A leucine near the end of the target chain sits in a helix, where the starting nanobody meets it with all of its CDR loops. The target is translation initiation factor 1A from the TACK group of archaea.

Target sequence: MPKRKRIEEPESEDVPLPNDEEGTMLGVIQQFLGYDRARVLCADGKIRLCRIPGKYKKRMWMRVGDVVLVAPWEFQKDSRADILFRYKGSDLQKLEKEGYLDKLKKLLEVE

Starting design: DVQLQASGGGSVQAGGSLRLSCVASQNVSNFFLVGWYRQVPGSQRERVALILGGLPDYAGSVEGRFTISRDNAKNSIYLQMNNLKPEDSAVYYCRAAYISVYWGQGTQVTVSS

Here is the predicted structure of the unmutated complex.
């Protein structure tokens, strides 16, 4: 079901939130490491090599500094994750209003 | 090696405005964090404003008065400071982060009563 509006940010039906029980968390993209990978500073303070979803060419414009949702892999949990979602616009403002950005801000405050 | 050049400081009376600029030696869009910090001698450097995921974030003491922005075409980071108060007097540093943290050399802002 194609969306007809592309004038503004892509419409997101649900804004996914980080969920400790699902093992998901927020991160910020530090660097792209090729076509399908990015280094992400994650909310738990760990830097992970993250896989970019295969549909990124049509749906996701990712840039250094974007806030993303990641899911660490079951193996190599501390060093690898999948990027599940990129937050922008009103979605990101909602995260801030609800306090989800606080951990990332602390990691970036000094140093 | 990244170099950040801050400018635009000066002396101004309370209620006045200043615009700080910071020019980077490489493309500013490569940084995952850009921001402005300030320091009064004898104190720790404190956050004034930063941009995270395209969203500006401000210290409570400056919210509503200061505006951070980034201009990728001019490779610059700005801080518009309005309604300045004497307690805003400090050396202001721009900051950028990539793999390492980079700081500008600072620009003095002095606000007199």
């Amino acid at each position: 079901m194609p969306k007809r509006k592309r004038i503004e940010e892509p419409e997101s039906e649900d804004v996914p939130l980080p969920n400790d029980e699902e093992g998901t968390m927020l991160g910020v993209i530090q660097q792209f490491l090729g076509y399908d990978r990015a280094r992400v500073l994650c909310a738990d303070g760990k830097i992970r090599l993250c896989r970019i979803p295969g549909k990124y060419k049509k749906r996701m414009w990712m840039r250094v500094g974007d806030v993303v949702l990641v899911a660490p892999w079951e193996f190599q949990k501390d060093s690898r994750a999948d990027i599940l979602f990129r937050y922008k616009g009103s979605d990101l403002q909602k995260l801030e209003k609800e306090g989800y950005l606080d951990k990332l801000k602390k990691l970036l405050e000094v140093e | 090696d990244v170099q950040l050049q801050a400018s635009g400081g000066g002396s101004v009376q309370a209620g006045g405005s200043l615009r700080l600029s910071c020019v980077a030696s490489q493309n500013v869009s490569n940084f995952f964090l850009v921001g402005w910090y300030r320091q009064v001698p004898g104190s720790q450097r404190e956050r004034v404003a930063l941009i995270l995921g395209g969203l500006p974030d401000y210290a409570g003491s400056v919210e509503g008065r200061f505006t951070i922005s980034r201009d990728n075409a001019k490779n610059s980071i700005y801080l518009q400071m309005n309604n300045l108060k004497p307690e805003d007097s400090a050396v202001y540093y721009c900051r950028a982060a990539y793999i390492s943290v980079y700081w500008g050399q600072g620009t003095q802002v002095t606000v007199s009563s």

Every structure and outcome here is a model's prediction, plausible but not confirmed by measurement. Residues are numbered sequentially along each chain, not by an antibody scheme, and mutations are always in the binder.

That leucine is target L108. At the start, binder F32, L33 and L52 rest against it, and binder R95 hydrogen bonds to its backbone. Binder F32 and L52 also reach the target's strands, while binder L55 and D57 face its helical surface. Each candidate is made from, and compared with, the working design, which is the best so far.

## Candidate 1

Problem: What does R95->M + A97->L + V101->R do in CDR3?

Solution: The candidate outperforms the start in silico and becomes the working design. Binder M95 gives up the arginine's hydrogen bond to the backbone of target L108, but binder R101 supplies one and adds a salt bridge to target E111. Binder L97 grazes target L108, and binder F32 and L50 gain contact with target V64 and E109, respectively. A positive charge plausibly suits this acidic tail, though no mutation can be credited alone.

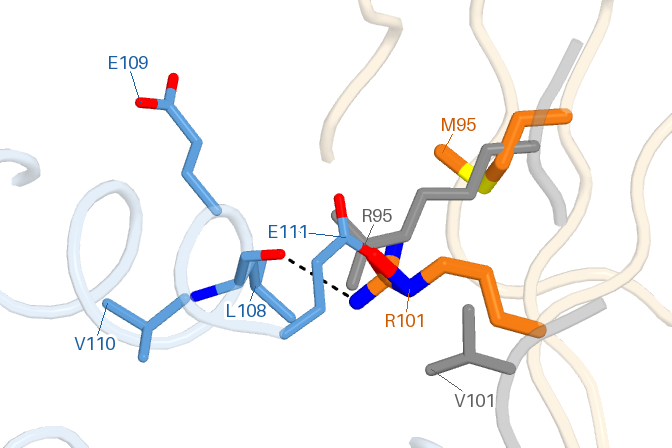
R95->M and V101->R near target L108, E109, V110 and E111, with old side chains gray, new ones orange and target residues blue. Dashes in these pictures mark polar contacts in a single prediction; the text goes by what most predictions agree on, which may be fewer bonds.

## Candidate 2

Problem: How does F31->W + L55->Q + D57->Y, in CDR1 and CDR2, fare?

Solution: It is expected to be a much weaker binder, with no reliable placement on the target, and is dropped. Binder L55 lay against target L92 and E96, and binder D57 formed a salt bridge with target K105. Glutamine is more polar than leucine and tyrosine is uncharged, so both contacts may suffer. Binder F31 only brushed target V64.

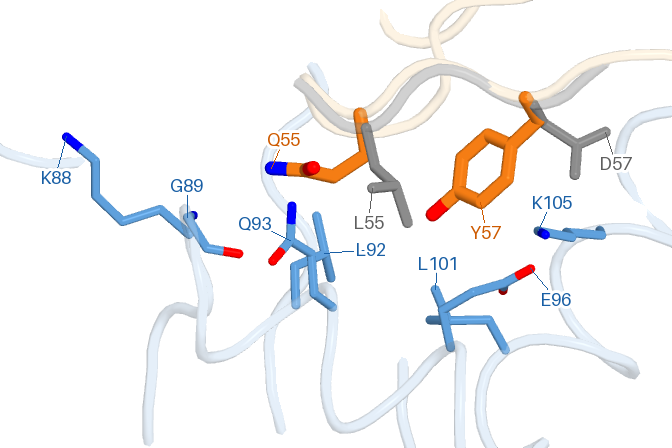
D57->Y and L55->Q, overlaid on the earlier pose, near target L92, Q93, E96 and K105.

## Candidate 3

Problem: What follows from S29->T + F32->L in CDR1 + D57->Y in CDR2?

Solution: The predicted effect is strongly negative, and the working design stands. No dependable pose emerges. Binder F32 spanned target V28, Q30, V64 and L108, whereas binder S29 hardly reached target V64. Removing the salt bridge to target K105 is shared with the previous candidate, which makes it a suspect without proving it the cause.

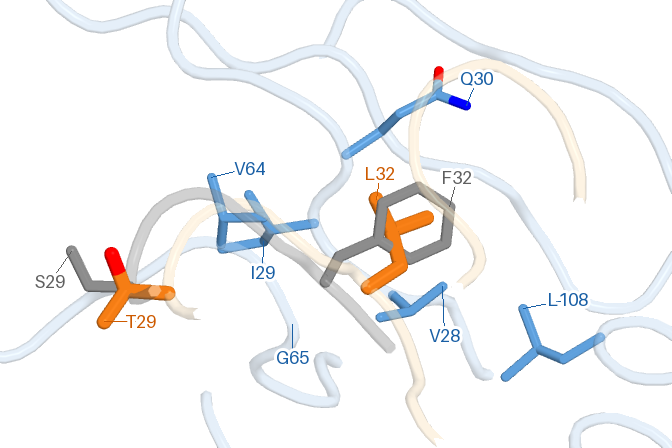
F32->L and S29->T near target V28, Q30, V64 and L108.

## Candidate 4

Problem: How does F31->L + L52->V + R101->S, one mutation per CDR, compare?

Solution: It underperforms badly in silico, lacks a trustworthy pose and is set aside. Binder L52 touched target V67 and L108, a hydrophobic patch that the shorter valine may not reach. Serine cannot reproduce the salt bridge from binder R101 to target E111, while binder F31 had little contact to lose.

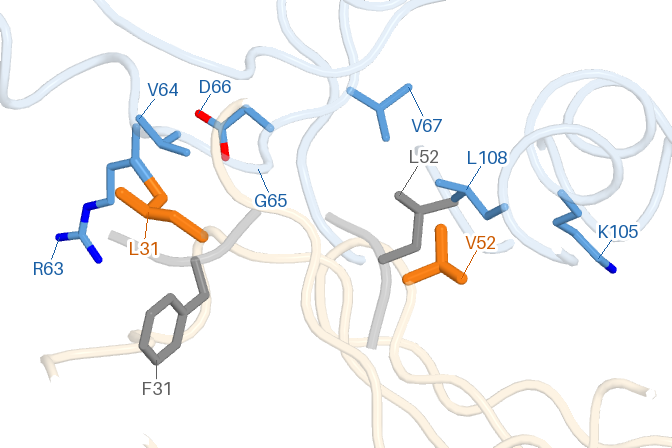
L52->V and F31->L near target V64, V67, K105 and L108.

## Candidate 5

Problem: What is the effect of F32->Y in CDR1 + I99->L + S100->G in CDR3?

Solution: This candidate is expected to be a much stronger binder and takes over as the working design. Binder Y32 keeps the ring's contacts with target V28, Q30, V64 and L108 and adds a hydrogen bond to target Q30, whose amide suits a hydroxyl partner. Binder positions 99 and 100 make no lasting contact before or after. The new bond is the visible gain, but a change in CDR3 shape could also contribute.

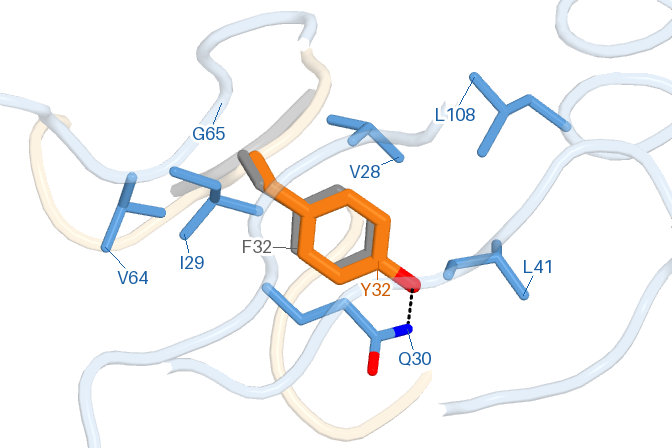
F32->Y near target V28, Q30, V64 and L108.

## Candidate 6

Problem: What happens with L50->H + G53->K in CDR2 + L97->F in CDR3?

Solution: The predicted effect is sharply negative, so none is kept. The model cannot place this binder with confidence. Binder G53 made a backbone-to-backbone hydrogen bond with target G65, a close approach that may leave no room for lysine. The other mutations alter the contact of binder L50 with target E109 and enlarge a residue that skimmed target L108.

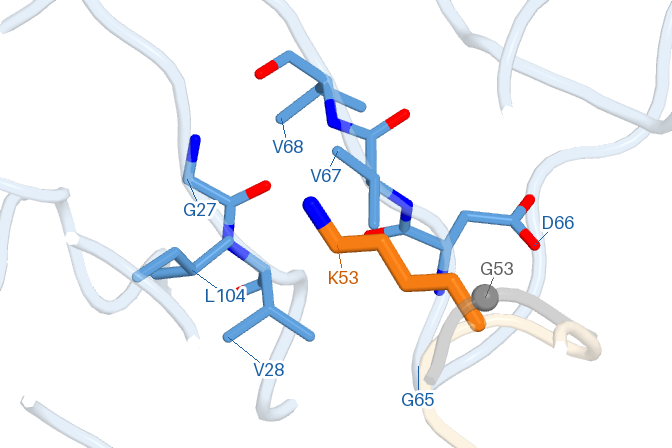
G53->K, overlaid on the earlier pose, near target G65, D66 and V67.

## Candidate 7

Problem: How does the CDR2 pair L50->I + L52->A perform?

Solution: It heavily underperforms the working design in silico and is discarded, again without a credible pose. Alanine removes most of the side chain that binder L52 laid against target V67 and L108, and isoleucine reshapes the one beside target E109. Both candidates that shorten position 52 have fared poorly, suggesting that leucine's reach matters.

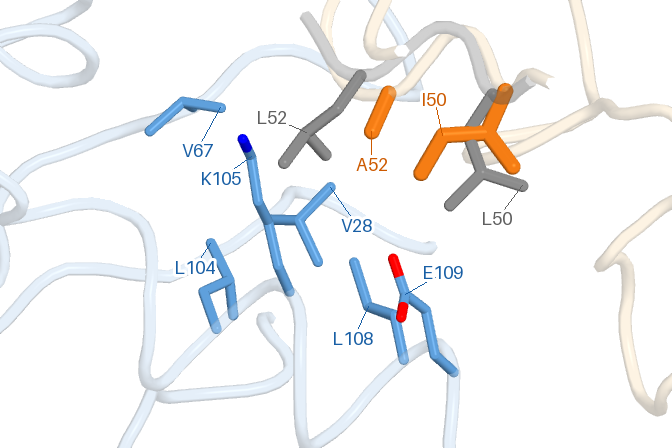
L52->A and L50->I, overlaid on the earlier pose, near target V67, L108 and E109.

## Candidate 8

Problem: What does L55->Q + D57->E do in CDR2?

Solution: A much weaker binder is expected, with no settled pose, and the working design is unchanged. Binder L55 covered target L92, Q93 and E96, which a polar amide may do less well. Glutamate retains the charge that binder D57 offered target K105, but its extra length could disturb that pairing or approach the like charges of target E96 and E109. Keeping the charge is not enough in this combination.

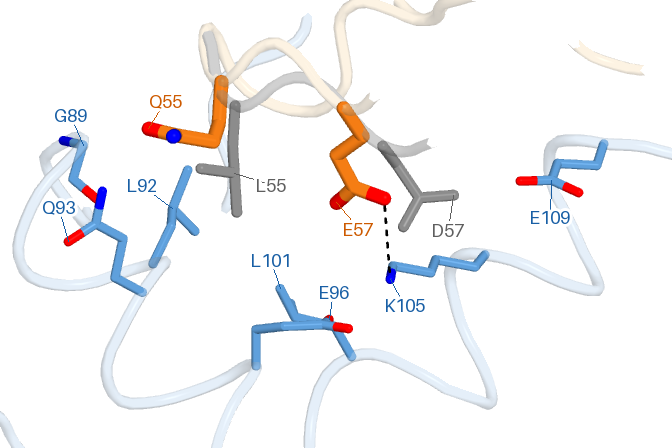
D57->E and L55->Q near target L92, E96, K105 and E109.

## Candidate 9

Problem: What comes of Y32->T in CDR1 + L50->Y in CDR2?

Solution: The predicted effect is about neutral, and the working design is retained. Binder T32 still touches target V28 and Q30, but loses the hydrogen bond and the contacts with target V64 and L108. Binder Y50 adds contact with target K105 and a hydrogen bond to target E109, and binder L99 now meets target Q31. Gains and losses may cancel, and a ring at position 32 appears dispensable.

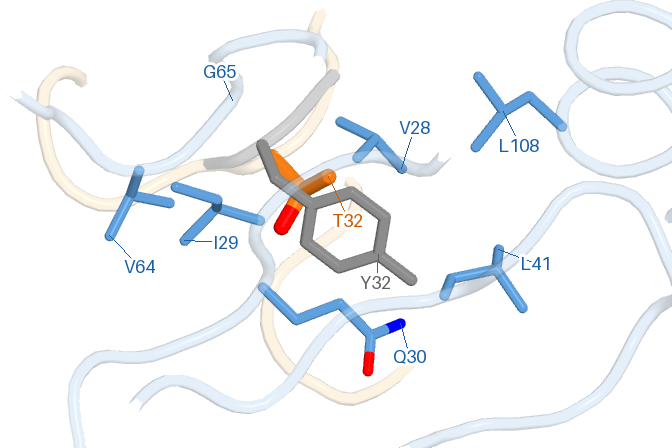
Y32->T near target V28, Q30, V64 and L108.

## Candidate 10

Problem: How does Y32->R + L33->Y in CDR1 + R101->E in CDR3 fare?

Solution: It underperforms by a wide margin in silico, has no reliable pose and is not kept. Arginine brings charge to the largely hydrophobic patch under binder Y32, and tyrosine adds bulk where binder L33 met target L108. Glutamate cannot donate the hydrogen bond that binder R101 gave the backbone of target L108, and it may be repelled by target E111. Any of these could be responsible.

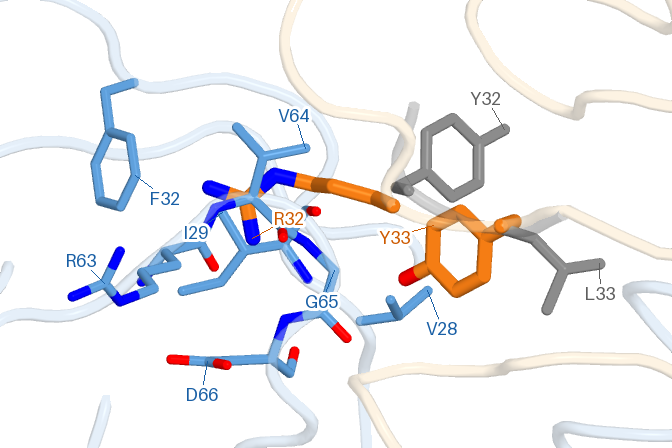
Y32->R and L33->Y, overlaid on the earlier pose, near target V28, I29, V64 and G65.

## Candidate 11

Problem: What is the result of N30->Y in CDR1 + R101->Q in CDR3?

Solution: The predicted effect is strongly negative, and both mutations are dropped. The binder's placement becomes uncertain. Binder N30 only grazed target V64, but a large ring there might disturb the loop. Glutamine is shorter than arginine and uncharged, so it may miss target E111 and the backbone of target L108. The contacts cannot separate these explanations.

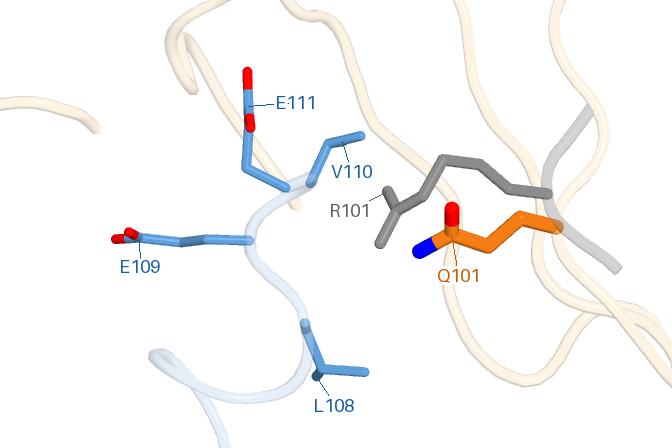
R101->Q near target L108, E109, V110 and E111.

## Candidate 12

Problem: How does L33->A in CDR1 + R101->V in CDR3 compare?

Solution: It is expected to be a stronger binder and becomes the working design. Binder A33 hardly touches target L108, and binder V101 trades the arginine's contacts for nonpolar packing against target V110. The framework joins in: binder Y37 rests on target V110 and hydrogen bonds to its backbone, while binder R47 bonds to the backbone of target K105. Smaller side chains may let the target settle against the framework. Arginine at 101 is evidently not essential.

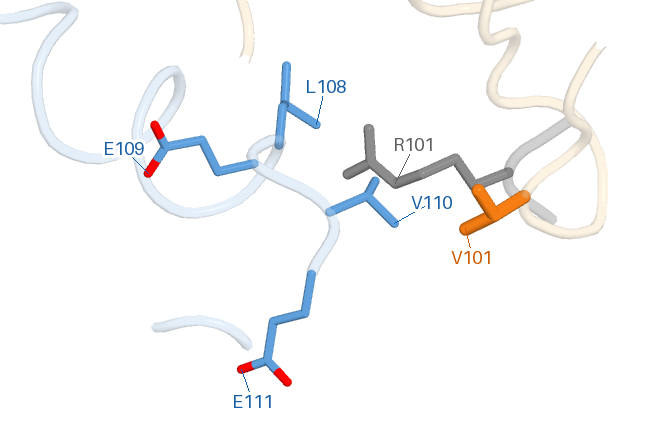
R101->V near target L108, E109, V110 and E111.

## Candidate 13

Problem: What follows from L52->N in CDR2 + L99->S in CDR3?

Solution: The candidate severely underperforms in silico, with no convincing pose, and is set aside. Binder L52 sat among target V28, V67 and L108, hydrophobic side chains that offer asparagine no hydrogen-bond partner. Binder L99 only skimmed target Q31, so position 52 is the likelier cause.

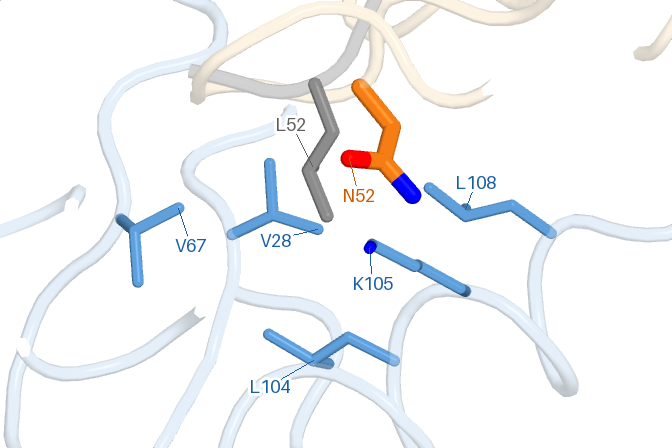
L52->N, overlaid on the earlier pose, near target V28, V67, L104 and L108.

## Candidate 14

Problem: What does Y32->Q in CDR1 + L97->E in CDR3 do?

Solution: It is expected to be a far weaker binder, so the working design stays. Binder Q32 bonds to the backbone of target Q30 and touches target V64, but leaves target V28. Binder E97 still meets target L108, now putting a charge against a hydrophobic side chain, which is probably costly. Binder Y37 and R47 lose their backbone hydrogen bonds and turn to target E109, where a new salt bridge from binder R47 apparently does not compensate.

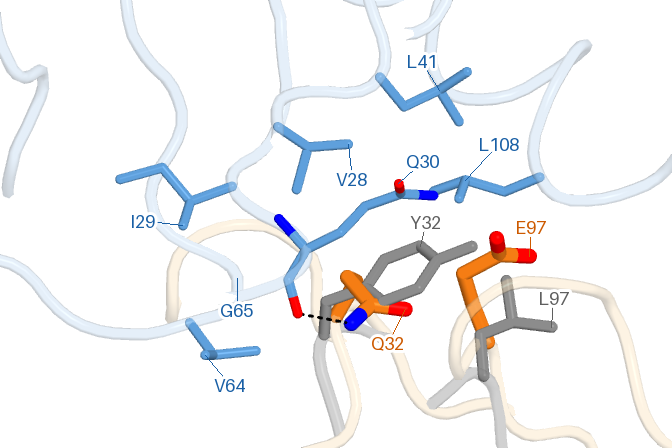
Y32->Q and L97->E near target V28, Q30, V64 and L108.

## Candidate 15

Problem: How does N30->P in CDR1 + D57->P in CDR2 perform?

Solution: The predicted effect is large and negative, and neither proline is kept. No dependable pose is found. Binder D57 can no longer pair with target K105, while binder N30 had only a marginal contact with target V64. Proline also restricts the backbone and removes its amide hydrogen, so either loop may be distorted.

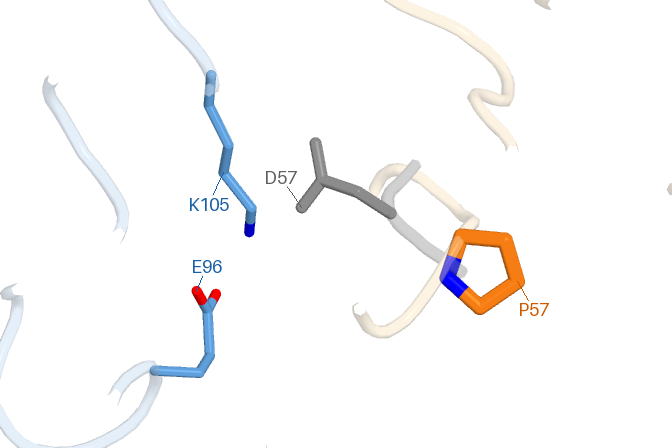
D57->P near target E96 and K105.

## Candidate 16

Problem: What happens with Y32->A in CDR1 + L99->I in CDR3?

Solution: It outperforms the working design in silico and replaces it. Binder A32 still touches target Q30 but gives up the hydrogen bond and target V28, and binder I99 brushes target Q30 and Q31. The interface shifts: binder Y37 moves its hydrogen bond from the backbone of target V110 to that of target L108, binder R47 leans on target K105, and binder L50 reaches target L108. Binder L52 loses target V67 and L108. Removing the ring may allow a better overall seating, though neither mutation is tested alone.

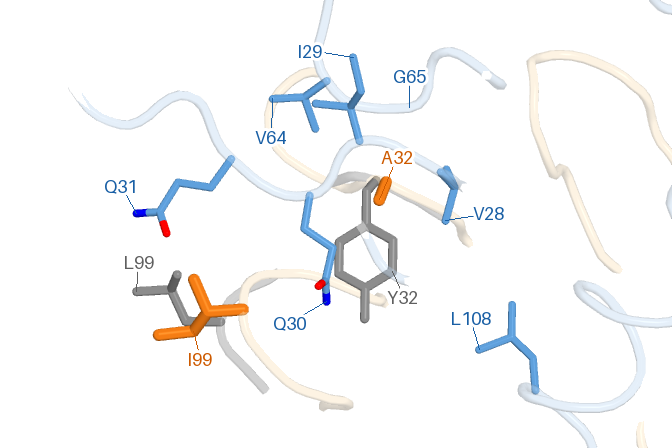
Y32->A and L99->I near target V28, Q30, Q31 and L108.

## Candidate 17

Problem: What is the effect of F31->Y in CDR1 + L97->F in CDR3?

Solution: A weaker binder is expected, and the mutations are dropped. Binder Y31 grazes target V64 as before. Binder F97 extends beyond target L108 to target V28, Q30 and L41, and binder I99 gains a backbone hydrogen bond with target Q30. However, binder A32 loses target Q30, binder Y37 and R47 lose their bonds to the target backbone, and binder R47 sits near the like charge of target K105. The larger ring may win local contact at the framework's expense.

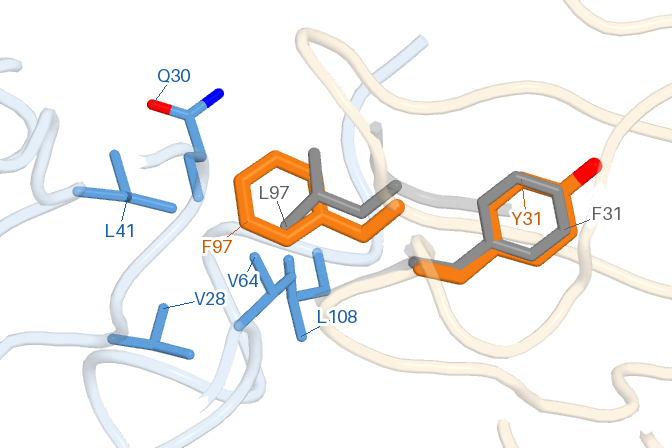
L97->F and F31->Y near target V28, Q30, L41, V64 and L108.

## What this target wants

The best design is candidate 16, which has a confidently modelled interface and is expected to be a much stronger binder than the start. It carries F32->A + L33->A + R95->M + A97->L + S100->G, with positions 99 and 101 back at their original residues.

Final design: DVQLQASGGGSVQAGGSLRLSCVASQNVSNFAAVGWYRQVPGSQRERVALILGGLPDYAGSVEGRFTISRDNAKNSIYLQMNNLKPEDSAVYYCMALYIGVYWGQGTQVTVSS

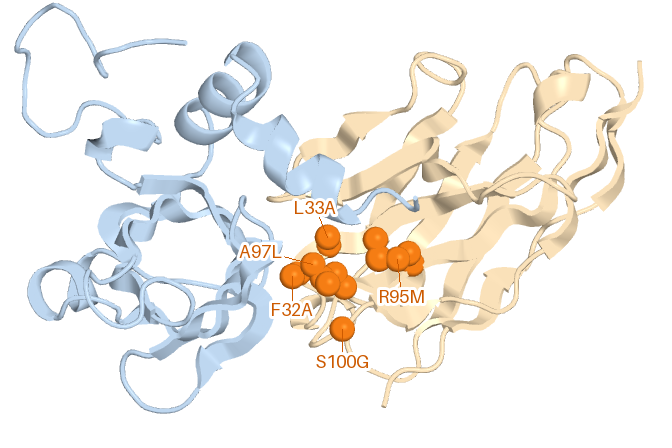
The whole final complex, target pale blue and binder pale orange, with side chains that differ from the start as orange spheres.

The predictions favor hydrophobic cover for the target's helices and neighbouring strands. Binder L50 and L97 meet target L108, binder L52 lies on target V28 and L104, and binder L55 covers target L92, Q93 and E96. Binder D57 supplies a short acidic partner for target K105, despite the nearby target E96.

They also favor small side chains at binder positions 32 and 33 once the framework is engaged. Binder Y37 and R47 hydrogen bond to the backbone of target L108 and K105, respectively, and binder Y37, R45 and W103 rest against target V110. At the strand, binder A32 touches target Q30 and binder Y98 makes a backbone hydrogen bond with it.

The predictions disfavor shorter or polar residues at binder position 52, lysine at 53, glutamine at 55, replacement of D57, and a charge or large ring at 97. Each was tried only alongside other mutations, so these cautions are inferences. In the later designs, keeping the framework's hold on the target backbone appears to matter more than adding local contacts.